Designing a Nanobody Against a Histidine Kinase/HSP90-like ATPase Domain

The target was a histidine kinase/HSP90-like ATPase domain-containing protein from Eubacteriales.

Target sequence: MADFIKFTVTGKPEYIQVVRMGIATLAGNVGFDVEAVDDIKLAVDEACKAITCHGFNSWTNMYEVSCELQEDKMTIAVTDVGDGRSITKEYCPCKNCPQDGDLAMVVIKTLMDQVEIKAMYGEQKSIVMVKSK

Starting nanobody, numbered sequentially along the chain: QVQLQESGGGLVQAGGSLRLSCAASGRTWRTIVMGWFRQAPGKEREFVTAILVPRGADNYADSVKGRFTISRDNAKNTAYLQMNSLKPEDTAVYYCAGFEMRDRKSPAPYIYWGQGTQVTVSS

This is the structural model for those sequences.
Amino acid sequence: MADFIKFTVTGKPEYIQVVRMGIATLAGNVGFDVEAVDDIKLAVDEACKAITCHGFNSWTNMYEVSCELQEDKMTIAVTDVGDGRSITKEYCPCKNCPQDGDLAMVVIKTLMDQVEIKAMYGEQKSIVMVKSK
Amino acid sequence: QVQLQESGGGLVQAGGSLRLSCAASGRTWRTIVMGWFRQAPGKEREFVTAILVPRGADNYADSVKGRFTISRDNAKNTAYLQMNSLKPEDTAVYYCAGFEMRDRKSPAPYIYWGQGTQVTVSS
């Protein structure tokens, strides 16, 4: 049976560090080594930034980070669950973020064993990442 | 704070090879990814390849797999792009890019770009 932890987070960049520390704690408890924990931390940072449009006055008002913990792997999904409203509309550098080929996605795919961008309802997306021991 | 300088571009015949260099200077110790993007006339900038600086893991766009190789020299803070079996479709301005985790409290990563070097592949 897998264990589940979920964070529901306001789409402000300053809260990404809370998610990072929580995920790092979970990865350490599951038994990932130091290098793997560092990889997971960096990937989660980039996924949260990608979901909130590069961290500039986020265009989504809420996202979720869900974790499935298993003996041999950790699955993390970062999902835009906002109601389509932006906290601010002053700046968004891209229209299709996240997408394959973005620098953030390159980083995530280099650090994690499996990475998928899932289309959700409307223009909302989910970044699903898997790290195996 | 970090500056990137590309070199090695030029004109080459189809099937030929070029090696691009990207020298990084300044406060480079926090760079975690170096990479190459390209932009052909009338098109958006597209990803070509990147390398994770501490561990050397790399990733390639499908269109260049098997033909292009990224590498780096840690002592010189320089990334290299070996481009083999060049095609006219590879003609573009090639940009070096770096990704830096500047401050864990900062809301955004810092991405810095070189000025670009022209690669032209004639048929």

All structures and effects described here were computed, and none rests on a binding measurement.

1. The N59A+P109W variant of the binder was predicted to keep its affinity. Neither it nor the starting design could be placed reliably on the target, so there were no contacts to interpret in CDR2 or CDR3. The starting sequence was retained.

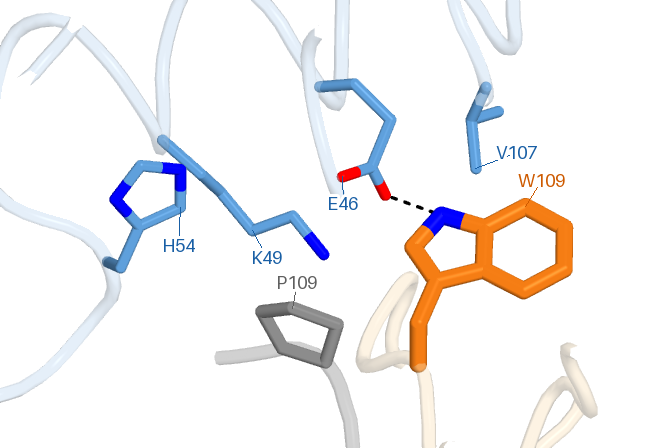
The binder's P109W substitution near target E46, K49, H54 and V107, with the old side chain gray, the new one orange and target residues blue. These views use one predicted model apiece and draw its polar contacts as dashes; the discussion ignores those that don't recur across predictions.

2. Predicted engagement of the target by the R104K variant persisted essentially unchanged. Lysine preserved the long, positively charged character of this CDR3 position and found no stable partner on the target. The substitution was not kept.

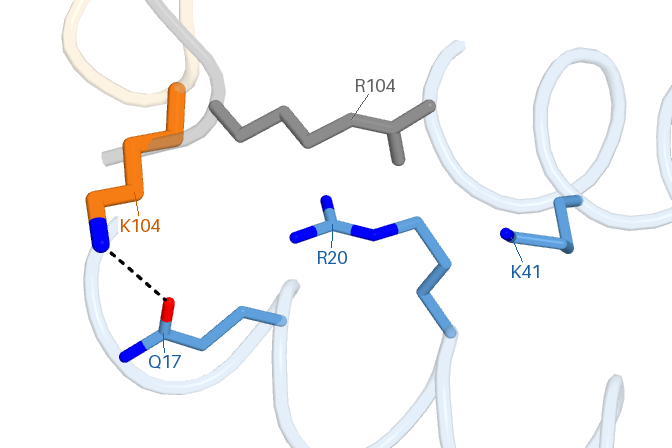
R104K in the binder, with target Q17, R20 and K41.

3. When R104S was introduced into the starting design, predicted binding improved. The previously unplaced binder now held its serine lightly against target P13, I16, Q17, R20, D45 and K49. Since lysine had not helped, a small, uncharged side chain probably fitted better beside the target's positive R20 and K49. This mutant became the best design so far.

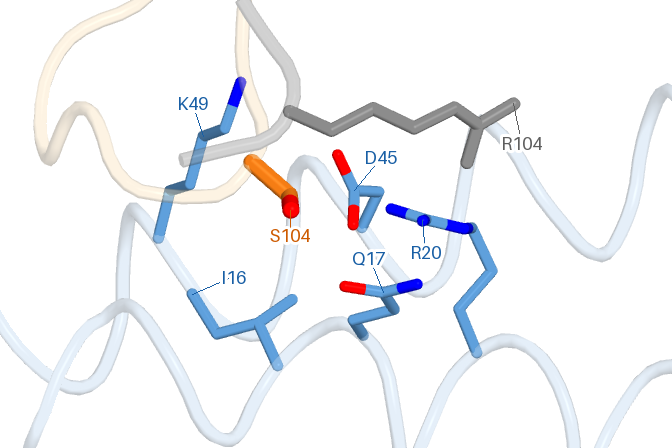
R104S with target I16, Q17, R20, D45 and K49, the old binder superimposed on the new pose.

4. Binding was evaluated for P54R, which was predicted to help. The CDR2 proline had made no lasting contact, whereas arginine formed salt bridges with target D38 and D39. Matching a positive charge to this acidic stretch of helix apparently outweighed the loss of contact between binder I32 and target L42. The substitution was carried forward.

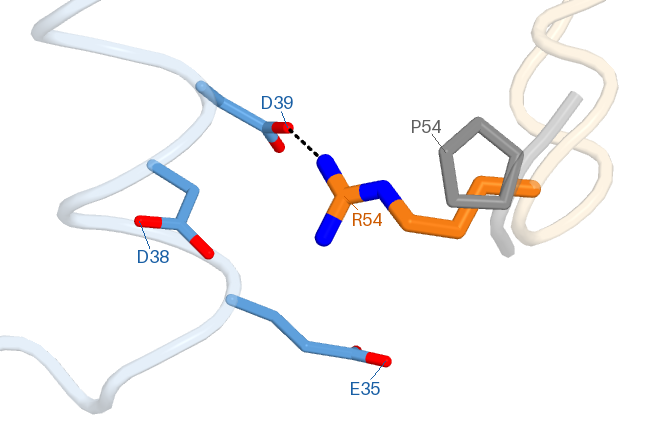
P54R in the binder, with target E35, D38 and D39.

5. Introduced into this binder, V33I+M101W+S106I+P109T was an improvement for predicted binding. In CDR1, I33 reached target V107 and T110, which valine had not engaged. In CDR3, W101 kept methionine's contact with target L42 but gave up E46 and V107. Binder I106 settled against target P13, and T109 turned a glancing contact with target E46 into a hydrogen bond. Binder D103 also gained a salt bridge to target R20. Added nonpolar contact plausibly helped, although no substitution could be credited alone. All four were kept.

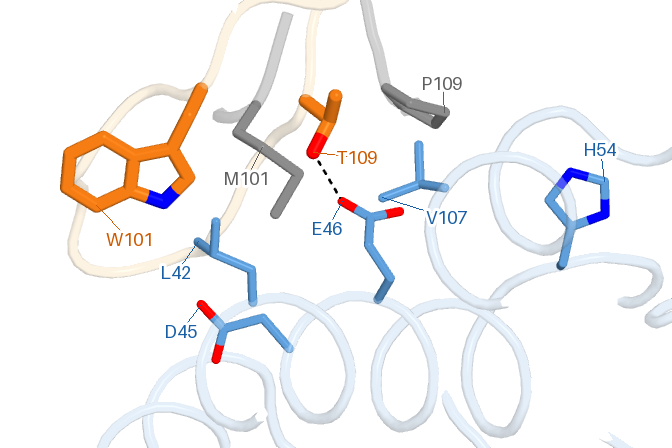
M101W and P109T in the binder, with target L42, D45, E46, H54 and V107.

6. The L52A+N59D+F99Y+T109E variant was predicted to lose much of its affinity. In CDR2, A52 and D59 only grazed the target where their predecessors had rested against L111 and K109, respectively. Binder Y99 gained a hydrogen bond to target E46 but left L103. Binder E109 replaced a hydrogen bond to that same E46 with a nearby like charge. Repulsion and looser packing were both likely costs, and the mutant was discarded.

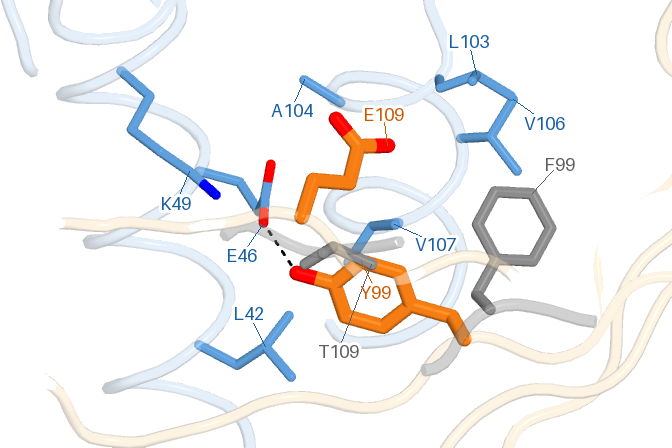
F99Y and T109E in the binder, with target L42, E46, K49, L103, V106 and V107.

7. Modelled engagement of the target by the I32R+F99L+I111P variant waned sharply. Binder R32 traded nonpolar contact with target L42 for a salt bridge to D39, while binder R54 lost its own bridge to D39, suggesting competition. Binder L99 no longer reached target V107, though P111 still met target L103. The new charge pair apparently did not repay the losses, and the mutant was set aside.

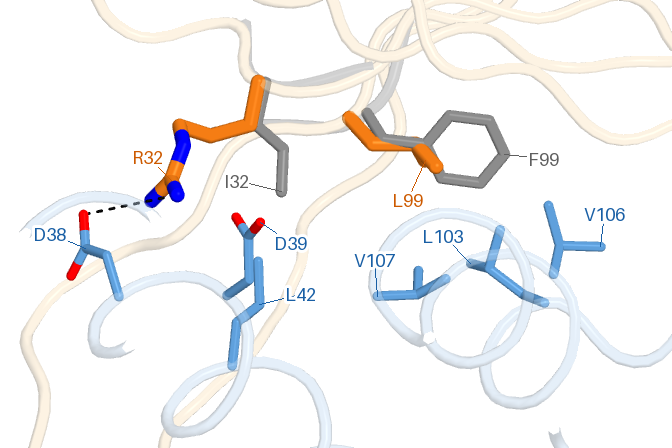
F99L and I32R in the binder, with target D38, D39, L42, L103, V106 and V107.

8. When F99V+A108T+I111V was introduced into the best design so far, predicted binding was left essentially unchanged. Binder V99 lost target L103 but held V107, binder V111 still covered target L103, and T108 brushed target K49 as alanine had. Smaller hydrophobic residues thus seemed tolerable while both nonpolar target residues stayed covered. The mutant was not adopted.

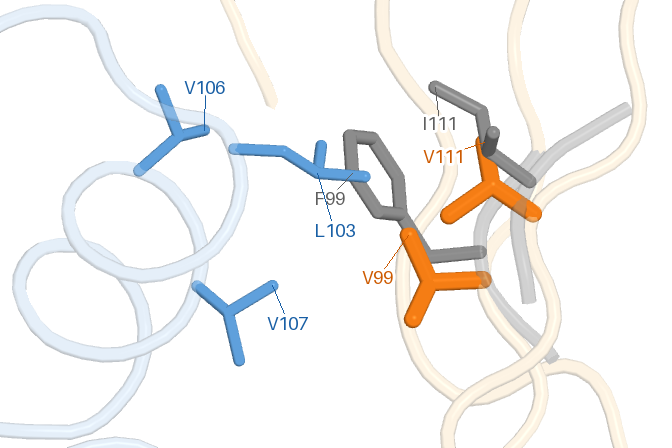
F99V and I111V in the binder, with target L103, V106 and V107.

9. Binding was evaluated for I32Y+L52I, which helped in the prediction. Where binder I32 had met only target L42, tyrosine lay against D38, D39, L42 and L111 and hydrogen-bonded to both the side chain and backbone of D39. A ring tipped with a hydroxyl suited this border between nonpolar and acidic surfaces. Binder I52 added target T110 to leucine's contact with L111, while binder R54 lost its links to target E35 and D39. Both substitutions were carried forward, their separate contributions unresolved.

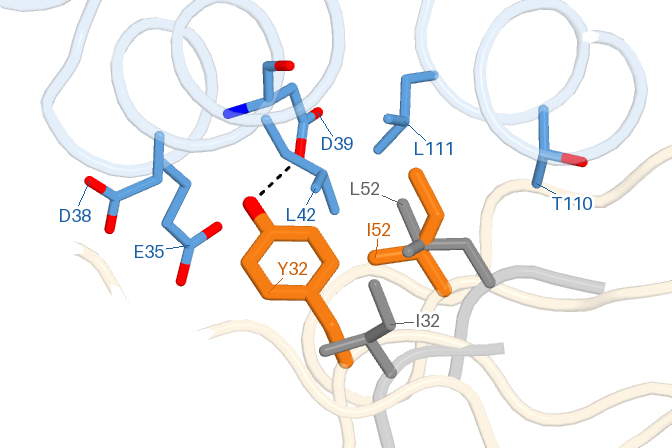
I32Y and L52I in the binder, with target E35, D38, D39, L42, T110 and L111.

10. Introduced into this binder, R55K+I106L+P107D+I111T was a severe setback for predicted binding. Binder K55 kept the salt bridge to target D39 but left E35. Binder L106 lost target P13 and F56, and T111 largely withdrew from target L103. Binder D107 formed a salt bridge with target K49 but gave up proline's packing against I16 and D45. Thinner nonpolar contact across CDR3 was the likely problem, and the mutant was rejected.

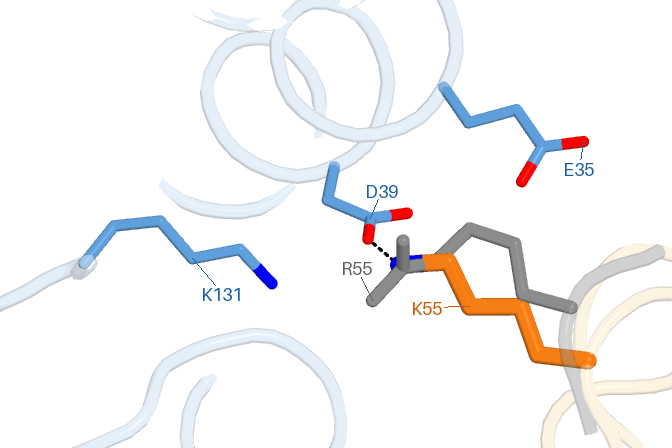
R55K in the binder, with target E35, D39 and K131.

11. The S104G variant was predicted to lose affinity. The serine's backbone had hydrogen-bonded to target R20, but glycine only skimmed Q17 and R20. Contacts from binder K105 to target Q17 and binder Y32 to target D38 also disappeared. Glycine has the same backbone bonding groups, so its flexibility may have unsettled the loop. Serine was retained.

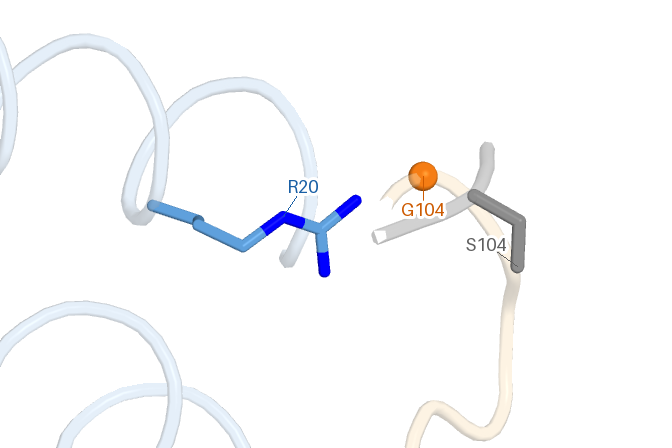
S104G in the binder, with target R20.

12. Predicted engagement of the target by the K105R variant stayed about level. Both side chains rested against target Q17, suggesting that either long, basic residue could serve at this CDR3 position. Lysine stayed in place.

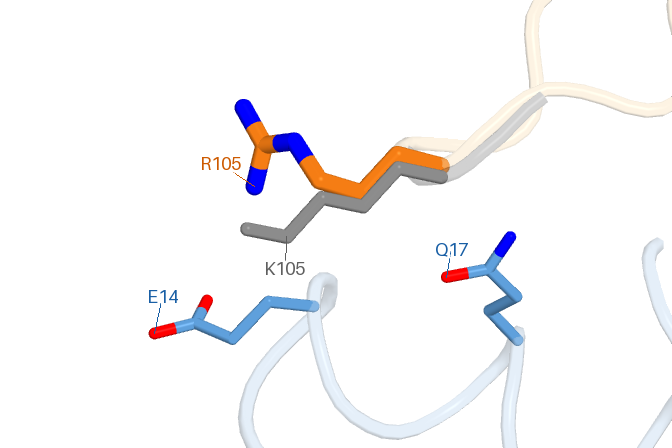
K105R in the binder, with target E14 and Q17.

13. When R55S+D103P+A108T was introduced into the best design so far, predicted binding improved. Binder S55 gave up a salt bridge to target D39 but escaped the like charge of target K131. Binder P103 exchanged salt bridges with target R20 and K41 for packing and a backbone hydrogen bond to R20. Binder T108 lightly met target K49, and framework F37 gained contact with target V106. Less repulsion and a stiffer CDR3 may have outweighed the lost charge pairs. All three substitutions were kept.

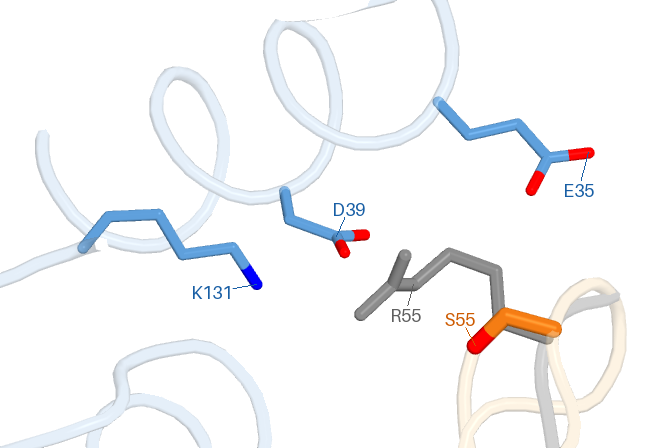
R55S in the binder, with target E35, D39 and K131.

14. Binding was evaluated for Y32S+I33M, which was predicted to hurt. Serine retained only a faint contact with target L42, losing tyrosine's broad packing and its hydrogen bonds to target D39. Binder M33 held target V107 and T110 but not L111. A hydroxyl without the ring apparently lacked the necessary reach, though methionine may have shared the blame. Neither was kept.

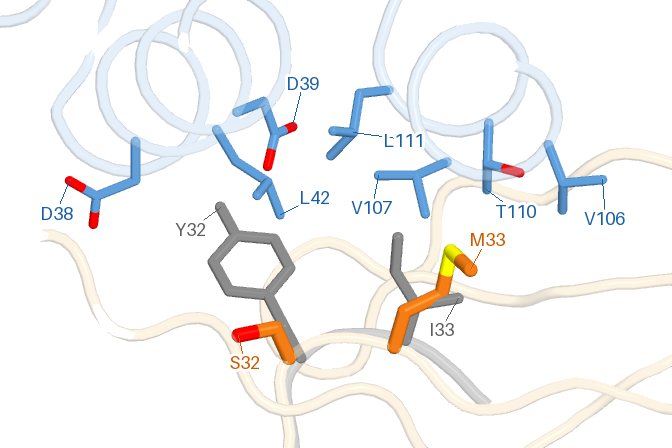
Y32S and I33M in the binder, with target D38, D39, L42, V106, V107, T110 and L111.

15. Introduced into this binder, A50V+F99Y was a setback for modelled binding. In CDR2, V50 pressed more closely against target T110 than alanine had, while binder Y99 added target L42 and a hydrogen bond to E46. However, binder I33 lost target T110 and L111, and binder F37 lost target V106. The added bulk may have displaced neighbors that already fitted well. The mutant was dropped.

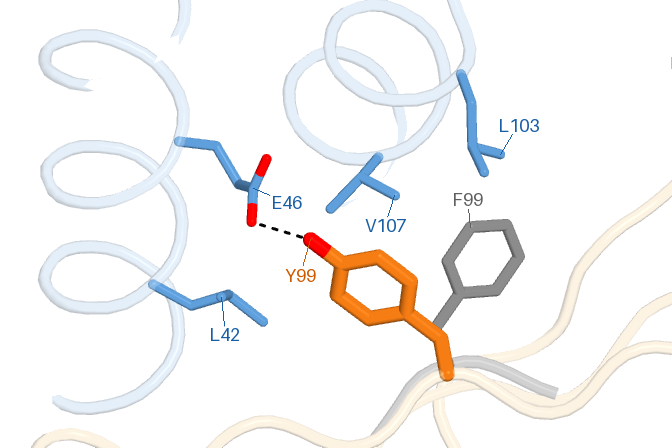
F99Y in the binder, with target L42, E46, L103 and V107.

16. The Y32V+R54K+P107K variant was predicted to suffer a large loss of affinity. Binder V32 kept only a trace of contact with target L42. Despite its charge, K54 did not reproduce arginine's salt bridges to target E35 and D38 or its hydrogen bond to the E35 backbone. Binder K107 lost proline's hold on target I16 and D45. Three contact sites had weakened together, so their costs could not be separated. The mutant was not retained.

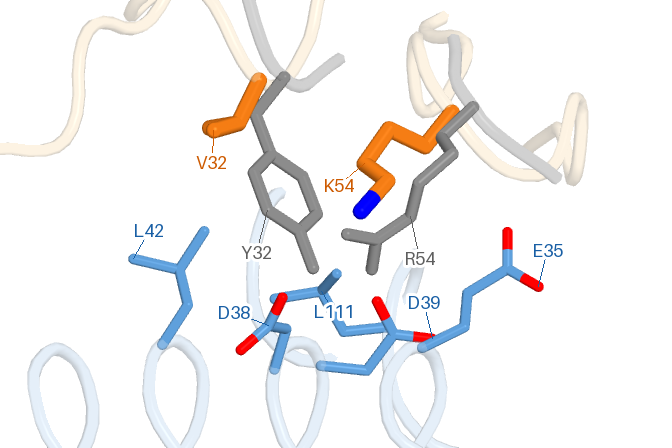
Y32V and R54K in the binder, with target E35, D38, D39, L42 and L111.

17. Computed engagement of the target by the R54Y+W101L+P103R+P107W variant fell steeply. Binder Y54 offered a hydrogen bond to target D39 in place of arginine's salt bridges, and binder Y32 lost its bonds to D39. Binder L101 kept target L42 but lost K41 and the hydrogen bond to D45, while R103 disengaged from the like-charged target R20. New contacts from binder W107 to target R20, L42 and K49 apparently could not compensate. The mutant was discarded.

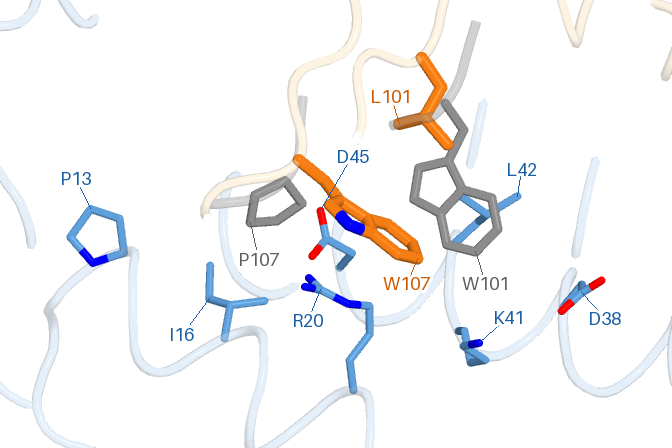
P107W and W101L in the binder, with target P13, I16, R20, D38, K41, L42 and D45.

18. When R54Y+P103F was introduced into the best design so far, predicted binding was greatly weakened. The binder shifted on the target, neither new ring found a lasting partner, and binder Y32 lost target D38 and D39. Removing the binder's holds on target E35, D38 and R20 together probably destabilized the pose. Neither substitution was adopted.

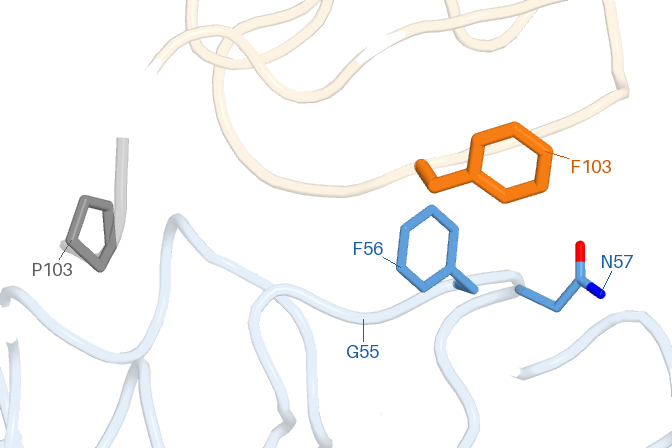
P103F with target G55, F56 and N57, the old binder superimposed on the new pose.

The best design overall was mutant 13, which carried I32Y+V33I+L52I+P54R+R55S+M101W+D103P+R104S+S106I+A108T+P109T. It had a confidently modelled interface and was predicted to bind far better than the starting nanobody.

Final sequence: QVQLQESGGGLVQAGGSLRLSCAASGRTWRTYIMGWFRQAPGKEREFVTAIIVRSGADNYADSVKGRFTISRDNAKNTAYLQMNSLKPEDTAVYYCAGFEWRPSKIPTTYIYWGQGTQVTVSS

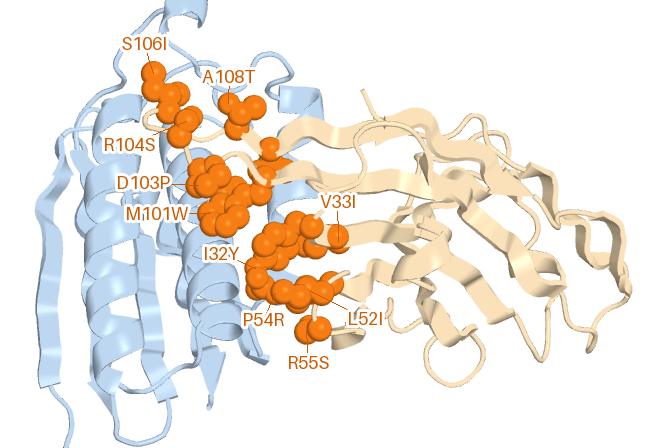
The whole final complex, with the target pale blue, the binder pale orange and side chains differing from the start as orange spheres.

The predictions favored a binder that covered the target's helical surface at L42, L103, V106, V107, T110 and L111 with hydrophobic side chains, supplied by binder I33, F37, F47, I52, F99, W101 and I111. At the acidic edge formed by target E35, D38 and D39, they favored arginine at binder position 54 and tyrosine, with both ring and hydroxyl, at 32. In CDR3, they favored compact, uncharged P103 and S104 presenting their backbone to target R20, nonpolar I106 and P107 against target P13 and I16, and neutral hydrogen bonds from W101 and T109 to target D45 and E46.

The models disfavored arginine, lysine or glycine at binder position 104. Judging only from combined substitutions, they also argued against a small residue at 32, replacing R54, charge at 107, an acid at 109 beside target E46, and extra bulk at 50 and 99. Throughout, a new salt bridge or hydrogen bond was no guarantee of better predicted binding when it cost existing packing.